Antibody Fv substitutions against a Sphingomonadales BLUF domain-containing protein

Target sequence: MLQIVYISTATGTVDTAAILTTSRRNNARDGLTGLLYTNGKRFLQVLEGDIANVERALGRIDADPRHRAMVVLSSRDVNAREFGGWAMAERVAGDDGDAFVARVRALVAQASPSVRATFDGFVQLHRAA

Starting Fv, numbered sequentially along each chain: VH: EVQLVESGGGLVQPGGSLRLSCAASGFTVSGYQMHWVRQAPGKGLEWVGLIDLEDEILIYDPKFQDRATISADNSKNTAYLQMNSLRAEDTAVYYCARFHKGKFDYWGQGTLVTVSS VL: DIQMTQSPSSLSASVGDRVTITCRASRDVFIFLNWYQQKPGKAPKVLIYYADTLAEGVPSRFSGSGSGTDYTLTISSLQPEDFATYYCLQRFLSPYTFGQGTKVEIK

Predicted structure:
């Protein structure tokens, strides 16, 4: 089973509620679990599922005109779903958004210093809001 | 029309430093991922890193992390690569490239850095 | 790091020949595979992106195929202007990595 953590940026004004609704529907349809964490401009997402379904979702997301080019922060093979019970995205830190950020920080801990710094910068922008 | 022009290459002694510039026209640098790619004489292409100024993304190949700094200045529409502690193996043509829609769609012509005693 | 291995390293071919270059990744890079052409003294130029999508202005004799870890660039009928070095690039996971290159020379 493949697990991907990535970030992307909206190309304009986006409806985060509609994105969340669409993501939940598409993930349920495709047997994907994960979370979307966003402040409305920048998106942090975890996707996990069968390799073929994750591949298809990544291609769709990368080609989506509503996002600029995505940056994958972590790619892991996992034996079981780690985000199977998570069904929400957070716009602002301070509740279950903080728990999600802590989980994702652990996933990128083995990445290069500049990848970790990119994640940390994203988290700081959310908290300053 | 989109153009990228690198400059700032030249002859540098080992241990020296250089700052390369990538002047852009036809688009705003801050709205795109700008990448640096190098090529040693007679060798293949090697990715150095990227910056996306507006999205605050800055990522390096780890082997350059401790001696390279990528930056951009939106007021000059220019991306930069600072290289320190240069060695002979850093002798290369350095390209900047814009990343858009899955590809490096525009490249500069490159600037040659020669590290020699 | 994802290693990209091209084969062959070089080849000699005649105008009109069909040329095939392969690229193998050390792990899945999915659709995040590009092909670039580079002529001596010039910057690289994109030919193929998303593994099989032809870039604008690139002649239809160029095509890309493959998925997962194995990718192929094909030139269906080699032209004089196609003598160059070709590189694959994975851009799935940083550091983004190029293959070693394949030099296509006139026979």
């Amino acid at each position: 089973m493949l697990q991907i953590v990535y970030i992307s940026t909206a190309t304009g004004t986006v409806d985060t509620a509609a994105i969340l609704t669409t993501s939940r529907r598409n993930n349920a349809r495709d047997g994907l679990t994960g979370l979307l964490y966003t402040n409305g401009k920048r998106f942090l997402q975890v996707l996990e599922g069968d390799i073929a379904n994750v591949e298809r979702a990544l291609g769709r997301i990368d080609a989506d005109p509503r996002h600029r080019a995505m940056v994958v922060l972590s790619s892991r093979d996992v034996n079981a779903r780690e985000f199977g019970g998570w069904a929400m995205a957070e716009r602002v830190a301070g509740d279950d958004g903080d728990a999600f950020v802590a989980r994702v920080r652990a996933l990128v801990a083995q990445a290069s210093p500049s990848v970790r710094a990119t994640f940390d910068g994203f988290v700081q922008l959310h908290r300053a809001a | 029309e989109v153009q990228l022009v690198e400059s700032g290459g030249g002859l540098v002694q080992p241990g020296g430093s250089l700052r390369l510039s990538c002047a852009a026209s036809g688009f705003t640098v801050s709205g795109y991922q700008m990448h640096w790619v190098r090529q040693a004489p007679g060798k293949g292409l090697e990715w150095v890193g990227l910056i996306d100024l507006e999205d605050e993304i800055l990522i390096y190949d780890p082997k350059f992390q401790d001696r390279a700094t990528i930056s951009a200045d939106n007021s000059k529409n220019t991306a930069y690569l600072q290289m320190n502690s240069l060695r002979a193996e850093d002798t290369a043509v350095y390209y900047c490239a814009r990343f858009h829609k899955g590809k490096f769609d525009y490249w500069g012509q490159g600037t040659l850095v020669t590290v020699s005693s | 790091d994802i290693q990209m291995t091209q084969s062959p390293s070089s080849l000699s071919a005649s105008v009109g020949d069909r040329v095939t270059i392969t690229c193998r990744a050390s792990r899945d890079v999915f659709i995040f595979l590009n092909w670039y052409q580079q002529k001596p003294g010039k910057a690289p130029k994109v030919l193929i992106y998303y593994a099989d999508t032809l870039a604008e202005g690139v002649p239809s004799r160029f095509s890309g195929s493959g998925s997962g870890t194995d990718y192929t660039l094909t030139i269906s009928s080699l032209q004089p202007e196609d003598f160059a070095t070709y590189y694959c690039l994975q851009r799935f996971l940083s550091p983004y990595t190029f293959g070693q290159g394949t030099k296509v020379e006139i026979k």

All structures, and all judgments of whether binding rose or fell, were computed rather than measured.

Round 1. Light-chain F32L and L93G shrank two hydrophobic side chains: F32 had rested against target L58, D62 and M70, and L93 against target V72. The computed verdict was a large loss. The variant could not be placed reliably, perhaps because too much nonpolar surface had gone.

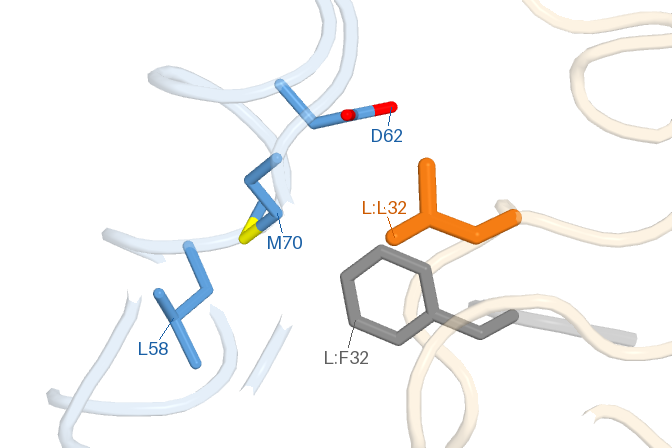
Light-chain F32L near target L58, D62 and M70, with old side chains gray, new ones orange and target residues blue. The close-ups each come from a single predicted structure, whose polar contacts are dashed; some don't hold up in repeat predictions, and the text doesn't count them.

Round 2. Light-chain F32L was paired with F92S, replacing a ring that lay against target I4, V72 and S75. The predicted outcome was a steep loss of affinity. No dependable binding mode emerged, with the recurring F32L one suspect.

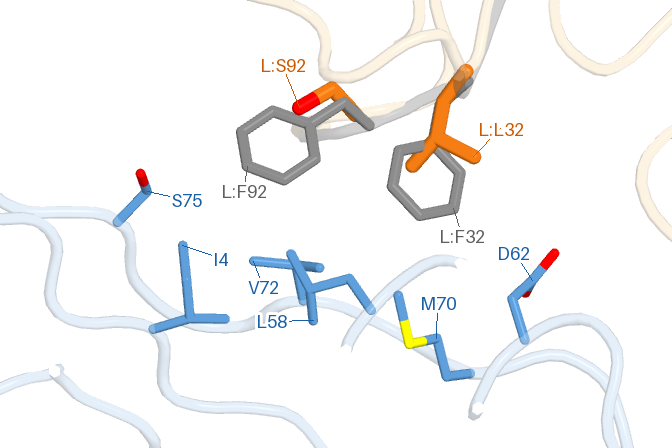
Light-chain F32L and F92S overlaid on the earlier pose, near target L58, M70, I4 and V72.

Round 3. Heavy-chain L58T and I59W came with light-chain R27T. The old residues had provided, respectively, a backbone hydrogen bond to target T118, packing against V115 and a hydrogen bond to S75. According to the prediction, the variant held the target far less well. Its placement was uncertain, though tryptophan may have been too bulky.

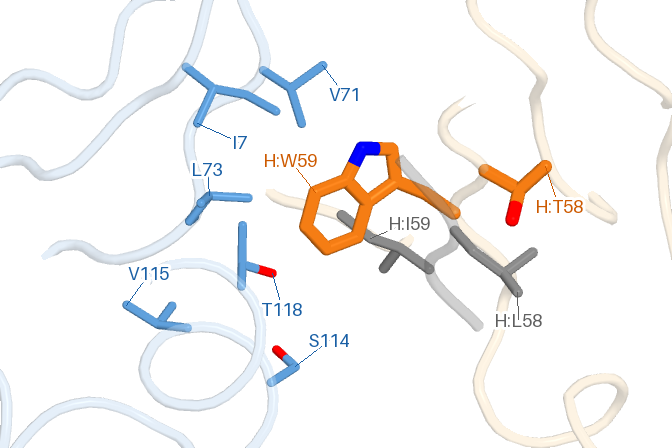
Heavy-chain I59W and L58T near target S114, V115 and T118.

Round 4. Heavy-chain Y32E and I57D introduced two acids. Y32 had only grazed target R68, while I57 sat against target I7, V71 and T118. What this did, basically, was slash modelled binding. No convincing complex formed, plausibly because burying a charge in that largely nonpolar patch was costly.

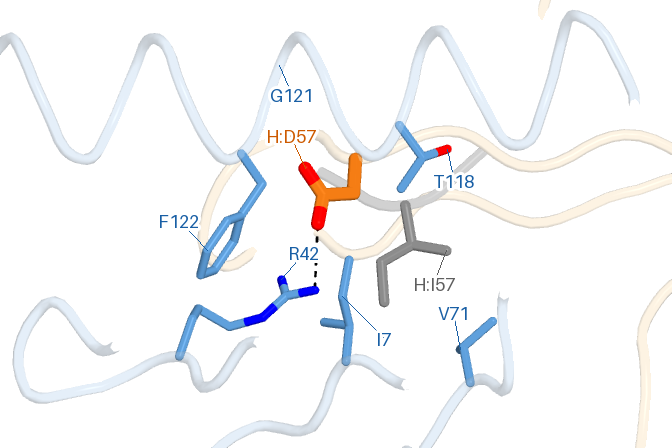
Heavy-chain I57D near target I7, V71 and T118.

Round 5. Heavy-chain D55A accompanied light-chain F92L. D55 had hydrogen-bonded and packed with target T9, salt-bridged to R68 and made a backbone hydrogen bond to R42; F92 touched target I4, V72 and S75. In silico, affinity improved, making this the best design so far. A55 kept the T9 packing and R42 bond, while L92 kept only V72. Alanine may have been cheaper to bury than aspartate, but either substitution could have driven the gain.

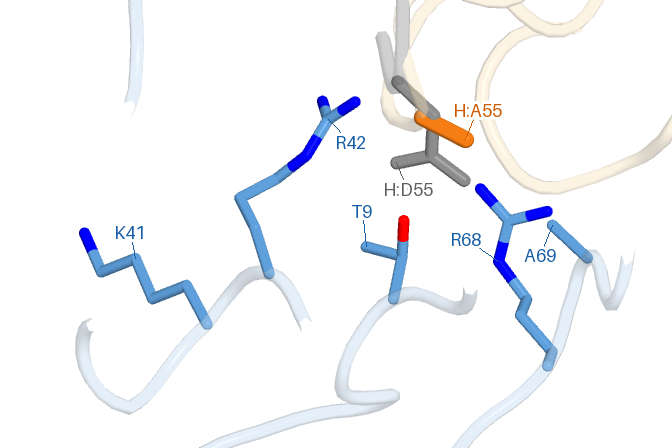
Heavy-chain D55A near target T9, R42 and R68.

Round 6. Heavy-chain A55S, beside target T9, joined light-chain F30K and L92G. F30 had covered target L2, I51 and E55, and L92 touched target V72. The computed verdict was a heavy loss. S55 hydrogen-bonded to T9, but K30 and G92 hardly reached the target. Lost hydrophobic packing probably outweighed the new bond.

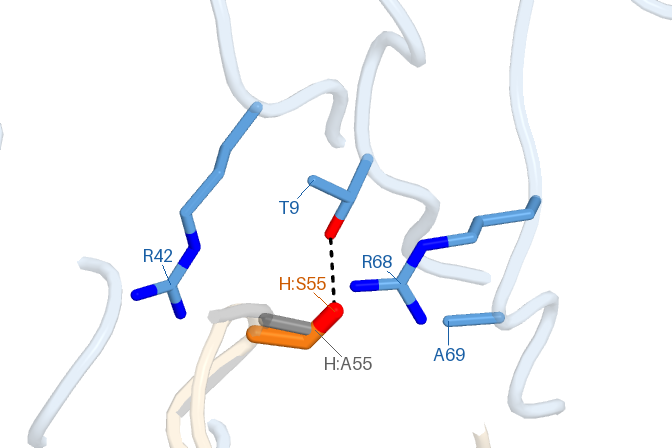
Heavy-chain A55S near target T9 and R42.

Round 7. Heavy-chain E54V and L58F came with light-chain R91I. E54 and R91 had salt-bridged to target R68 and D62, respectively, and the L58 backbone bonded to target T118. The predicted outcome was much weaker affinity. The pose was unreliable; removing two charge pairs together may have hurt, without showing either to be essential.

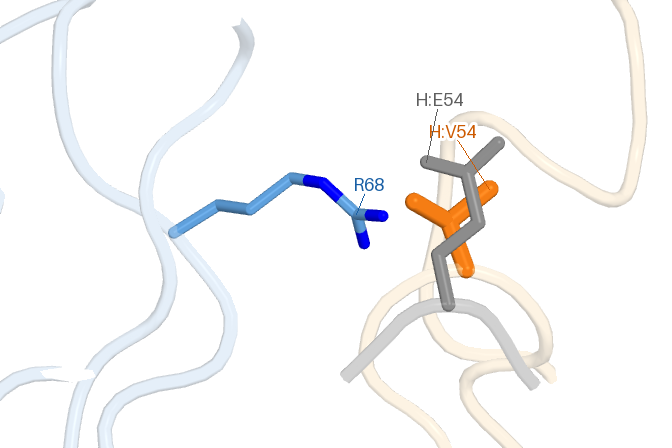
Heavy-chain E54V beside target R68.

Round 8. Light-chain I31W and F32L altered neighbours in CDR-L1. I31 had packed and backbone-bonded with target E55, while F32 contacted target L58 and M70. The prediction made this variant far worse at holding the target. It found no clear pose, like both earlier F32L variants, although tryptophan crowding the target helix could also have contributed.

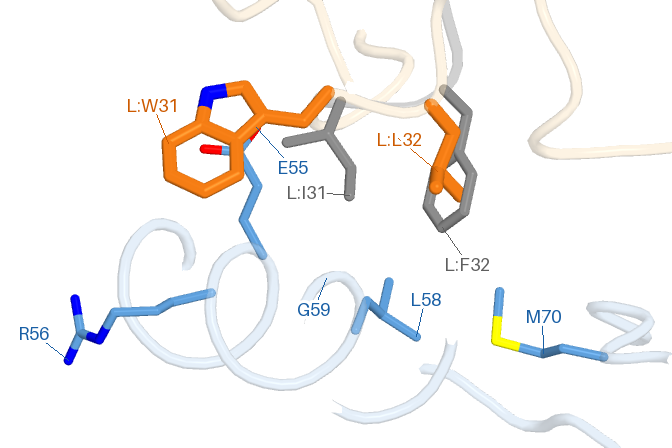
Light-chain I31W and F32L near target E55, L58 and M70.

Round 9. Heavy-chain L58G, at the backbone bond to target T118, accompanied light-chain L92F, next to target V72. The pair reduced modelled binding. F92 regained target I4 and S75, but the T118 bond disappeared and heavy-chain I57 lost target V71. Glycine may have loosened CDR-H2.

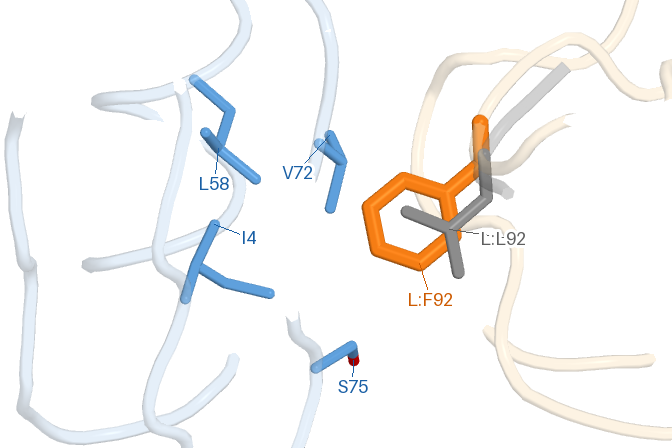
Light-chain L92F near target I4, V72 and S75.

Round 10. Heavy-chain I57L came with light-chain Y96M. I57 had packed against target V71 and T118, whereas Y96 merely brushed V71. In silico, affinity fell far below the best design so far. L57 kept both contacts and added target A69, but M96 made no lasting contact. Heavy-chain L58 lost its bond to target T118 and I59 slipped off target V115, suggesting that different branching at position 57 shifted the loop.

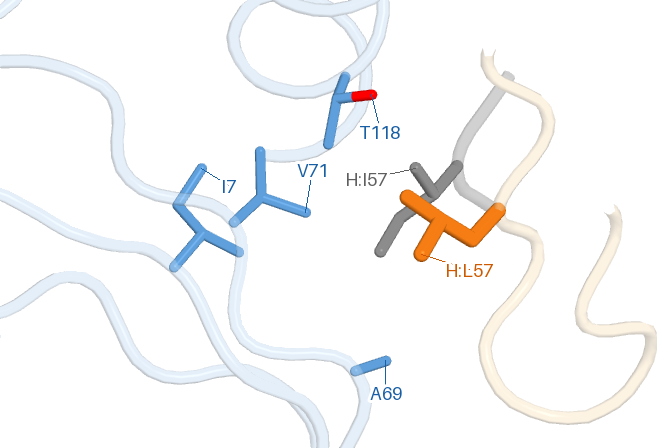
Heavy-chain I57L near target A69, V71 and T118.

Round 11. Heavy-chain Q33L and E56G replaced a glutamine that skimmed target R68 through V71 and a glutamate lying against target L125. The computed verdict was a gain, and both were carried forward. L33 settled onto target A69, while G56 only grazed target T118. Adding nonpolar packing and removing a charge beside a leucine could each have helped.

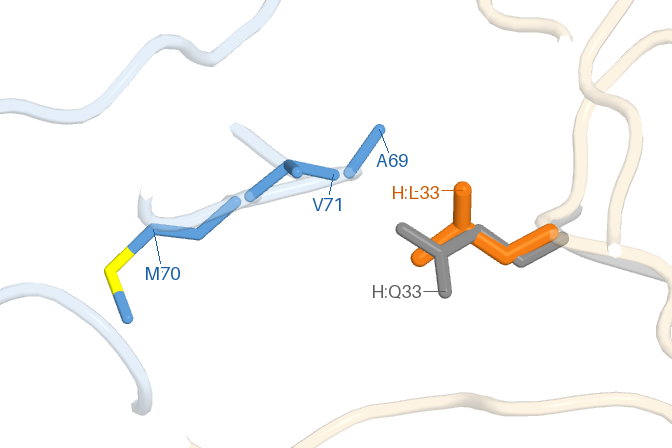
Heavy-chain Q33L near target A69, M70 and V71.

Round 12. Heavy-chain G31E and H100D joined light-chain R91H. G31 had backbone-bonded to target R68, H100 lacked a stable contact, and R91 salt-bridged to target D62. The predicted outcome was higher affinity, and this became the best design so far. E31 kept the backbone bond, while neither D100 nor H91 held onto the target. Heavy-chain K101 now bonded to the backbone of target D62, and light-chain F32 and L92 gained target V72 and S75, respectively. The benefit may have been indirect, and the R91 salt bridge seemed dispensable here.

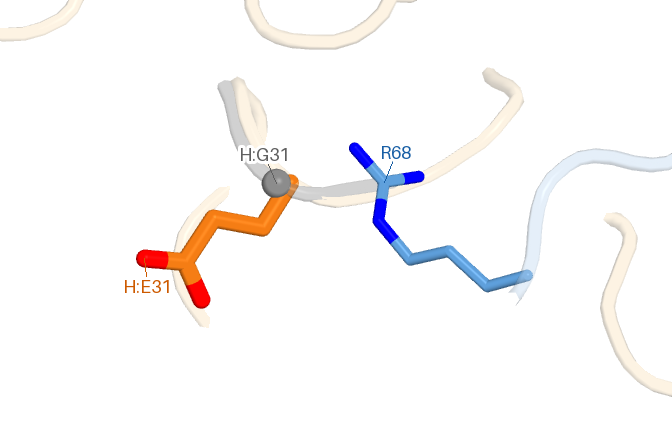
Heavy-chain G31E beside target R68.

Round 13. Heavy-chain A55L, at target T9 and R42, accompanied light-chain F32I, at target L58, M70 and V72. According to the prediction, the variant gripped the target much more weakly. No trustworthy pose remained. Leucine may have crowded T9, and isoleucine probably could not cover the ring's footprint.

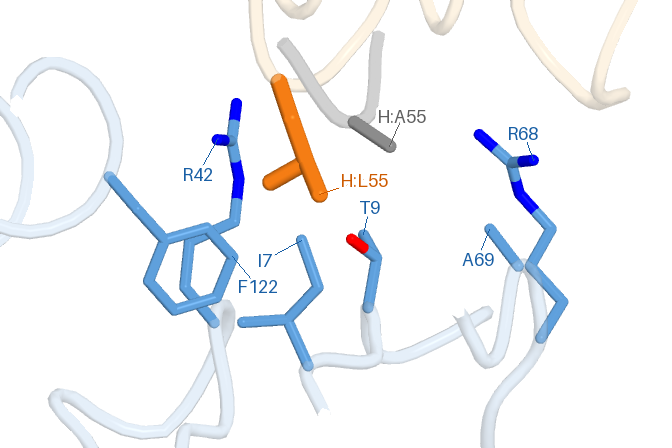
Heavy-chain A55L overlaid on the earlier pose, near target T9, R42 and R68.

Round 14. Heavy-chain A55D and light-chain L92F restored the starting residues, replacing contacts with target T9 and R42, and V72 and S75, respectively. This cut modelled binding sharply and left the pose unresolved. The starting design had accommodated both, so context probably mattered, perhaps the added acids at heavy-chain 31 and 100.

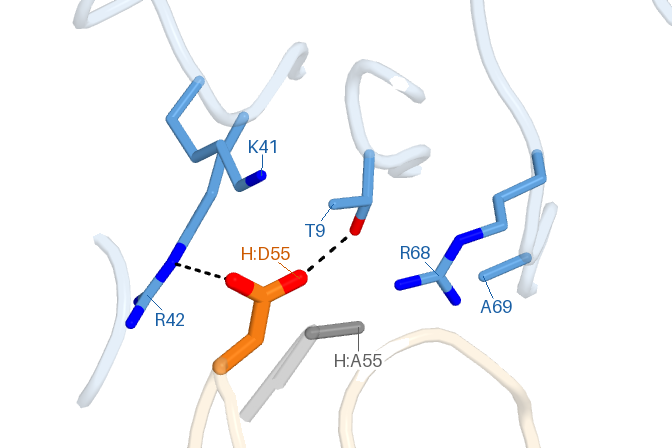
Heavy-chain A55D near target T9, K41, R42 and R68.

Round 15. Heavy-chain A55D was tried with light-chain L92N, putting polar groups where alanine met target T9 and leucine met target V72 and S75. In silico, affinity declined steeply. Docking was again uncertain; asparagine likely suited the valine poorly, though A55D was common to this loss and the previous one.

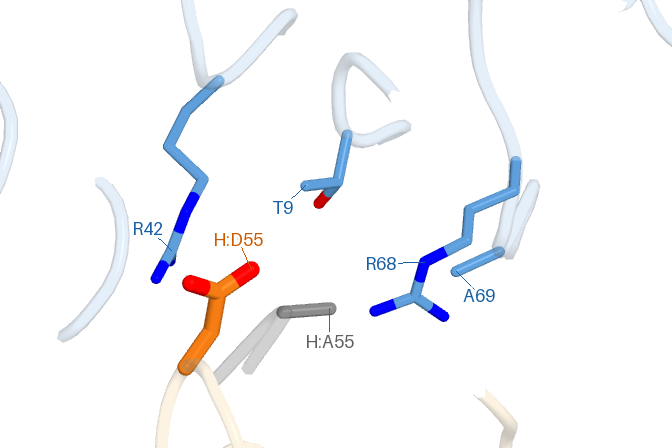
Heavy-chain A55D overlaid on the earlier pose, near target T9, R42 and R68.

Round 16. Heavy-chain A55P, at the backbone bond to target R42, came with light-chain L93F, where leucine touched target V72 and S74. The computed verdict was a large loss, without a credible pose. Proline lacks a backbone NH and could have distorted the loop, or the new ring may not have fitted.

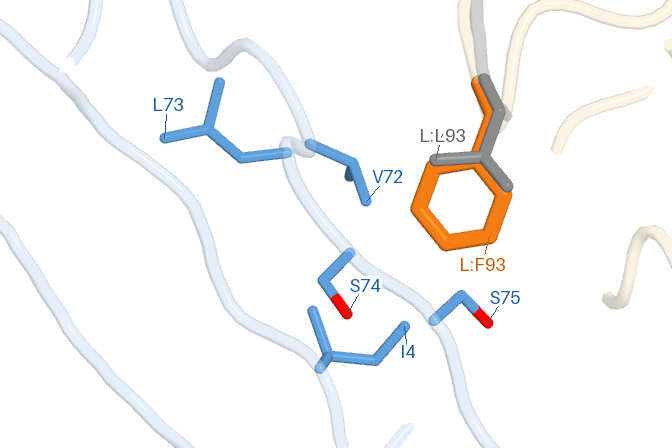
Light-chain L93F near target V72, S74 and S75.

Round 17. Heavy-chain A55S and light-chain L92F changed the residues resting on target T9 and on target V72 and S75, respectively. The predicted outcome was a major loss of affinity. The complex was poorly defined, so contacts could not explain why such modest changes cost so much.

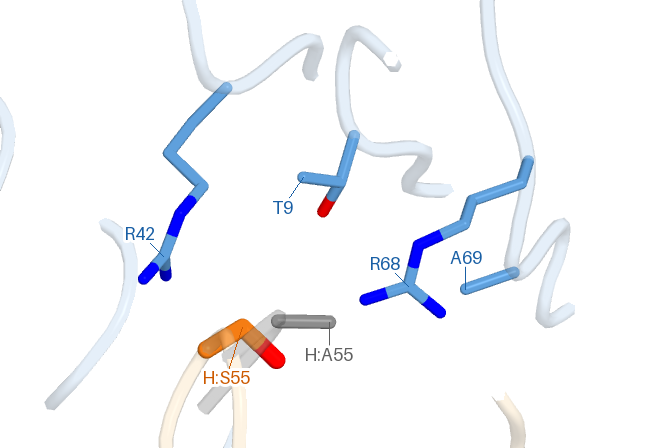
Heavy-chain A55S overlaid on the earlier pose, near target T9 and R42.

The best design overall came from round 12, with a confidently modelled interface and far better predicted binding than the start. It carried heavy-chain G31E, Q33L, D55A, E56G and H100D, plus light-chain R91H and F92L.

Final sequence: VH: EVQLVESGGGLVQPGGSLRLSCAASGFTVSEYLMHWVRQAPGKGLEWVGLIDLEAGILIYDPKFQDRATISADNSKNTAYLQMNSLRAEDTAVYYCARFDKGKFDYWGQGTLVTVSS VL: DIQMTQSPSSLSASVGDRVTITCRASRDVFIFLNWYQQKPGKAPKVLIYYADTLAEGVPSRFSGSGSGTDYTLTISSLQPEDFATYYCLQHLLSPYTFGQGTKVEIK

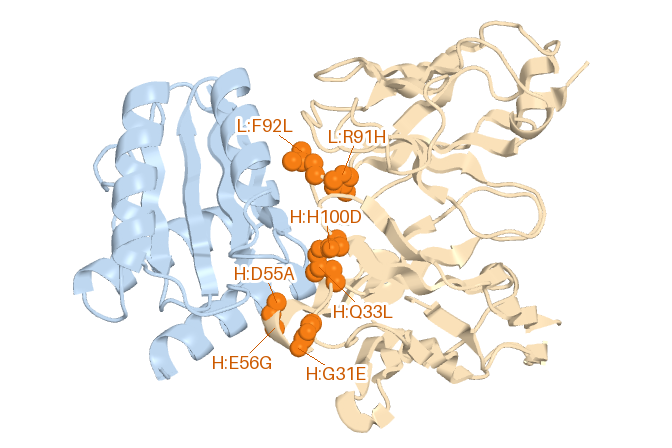
The final complex, with the target pale blue, the binder pale orange and side chains differing from the start as orange spheres.

No substitution was tested alone, so the lessons are inferences. On the light chain, the predictions favor aromatic F30 and F32 over the target's nonpolar L2, I51, L58 and M70, and leucines at 92 and 93 around target V72. Light-chain R27 and Y50 supplied hydrogen bonds to target S75 and D62.

On the heavy chain, they favor acidic D52 and E54 facing target R68, leucine at 33 against target A69, and small A55 and G56. Isoleucines at 57 and 59 covered target I7, T118 and V115, supported by backbone bonds from heavy-chain L58 and Y60 to target T118 and S114.

The predictions argue against removing the light-chain F32 ring, putting charged residues or glycine into the hydrophobic patches, and replacing heavy-chain A55 or residues 57 to 59. They did not require every salt bridge: two were given up in rounds that improved modelled binding.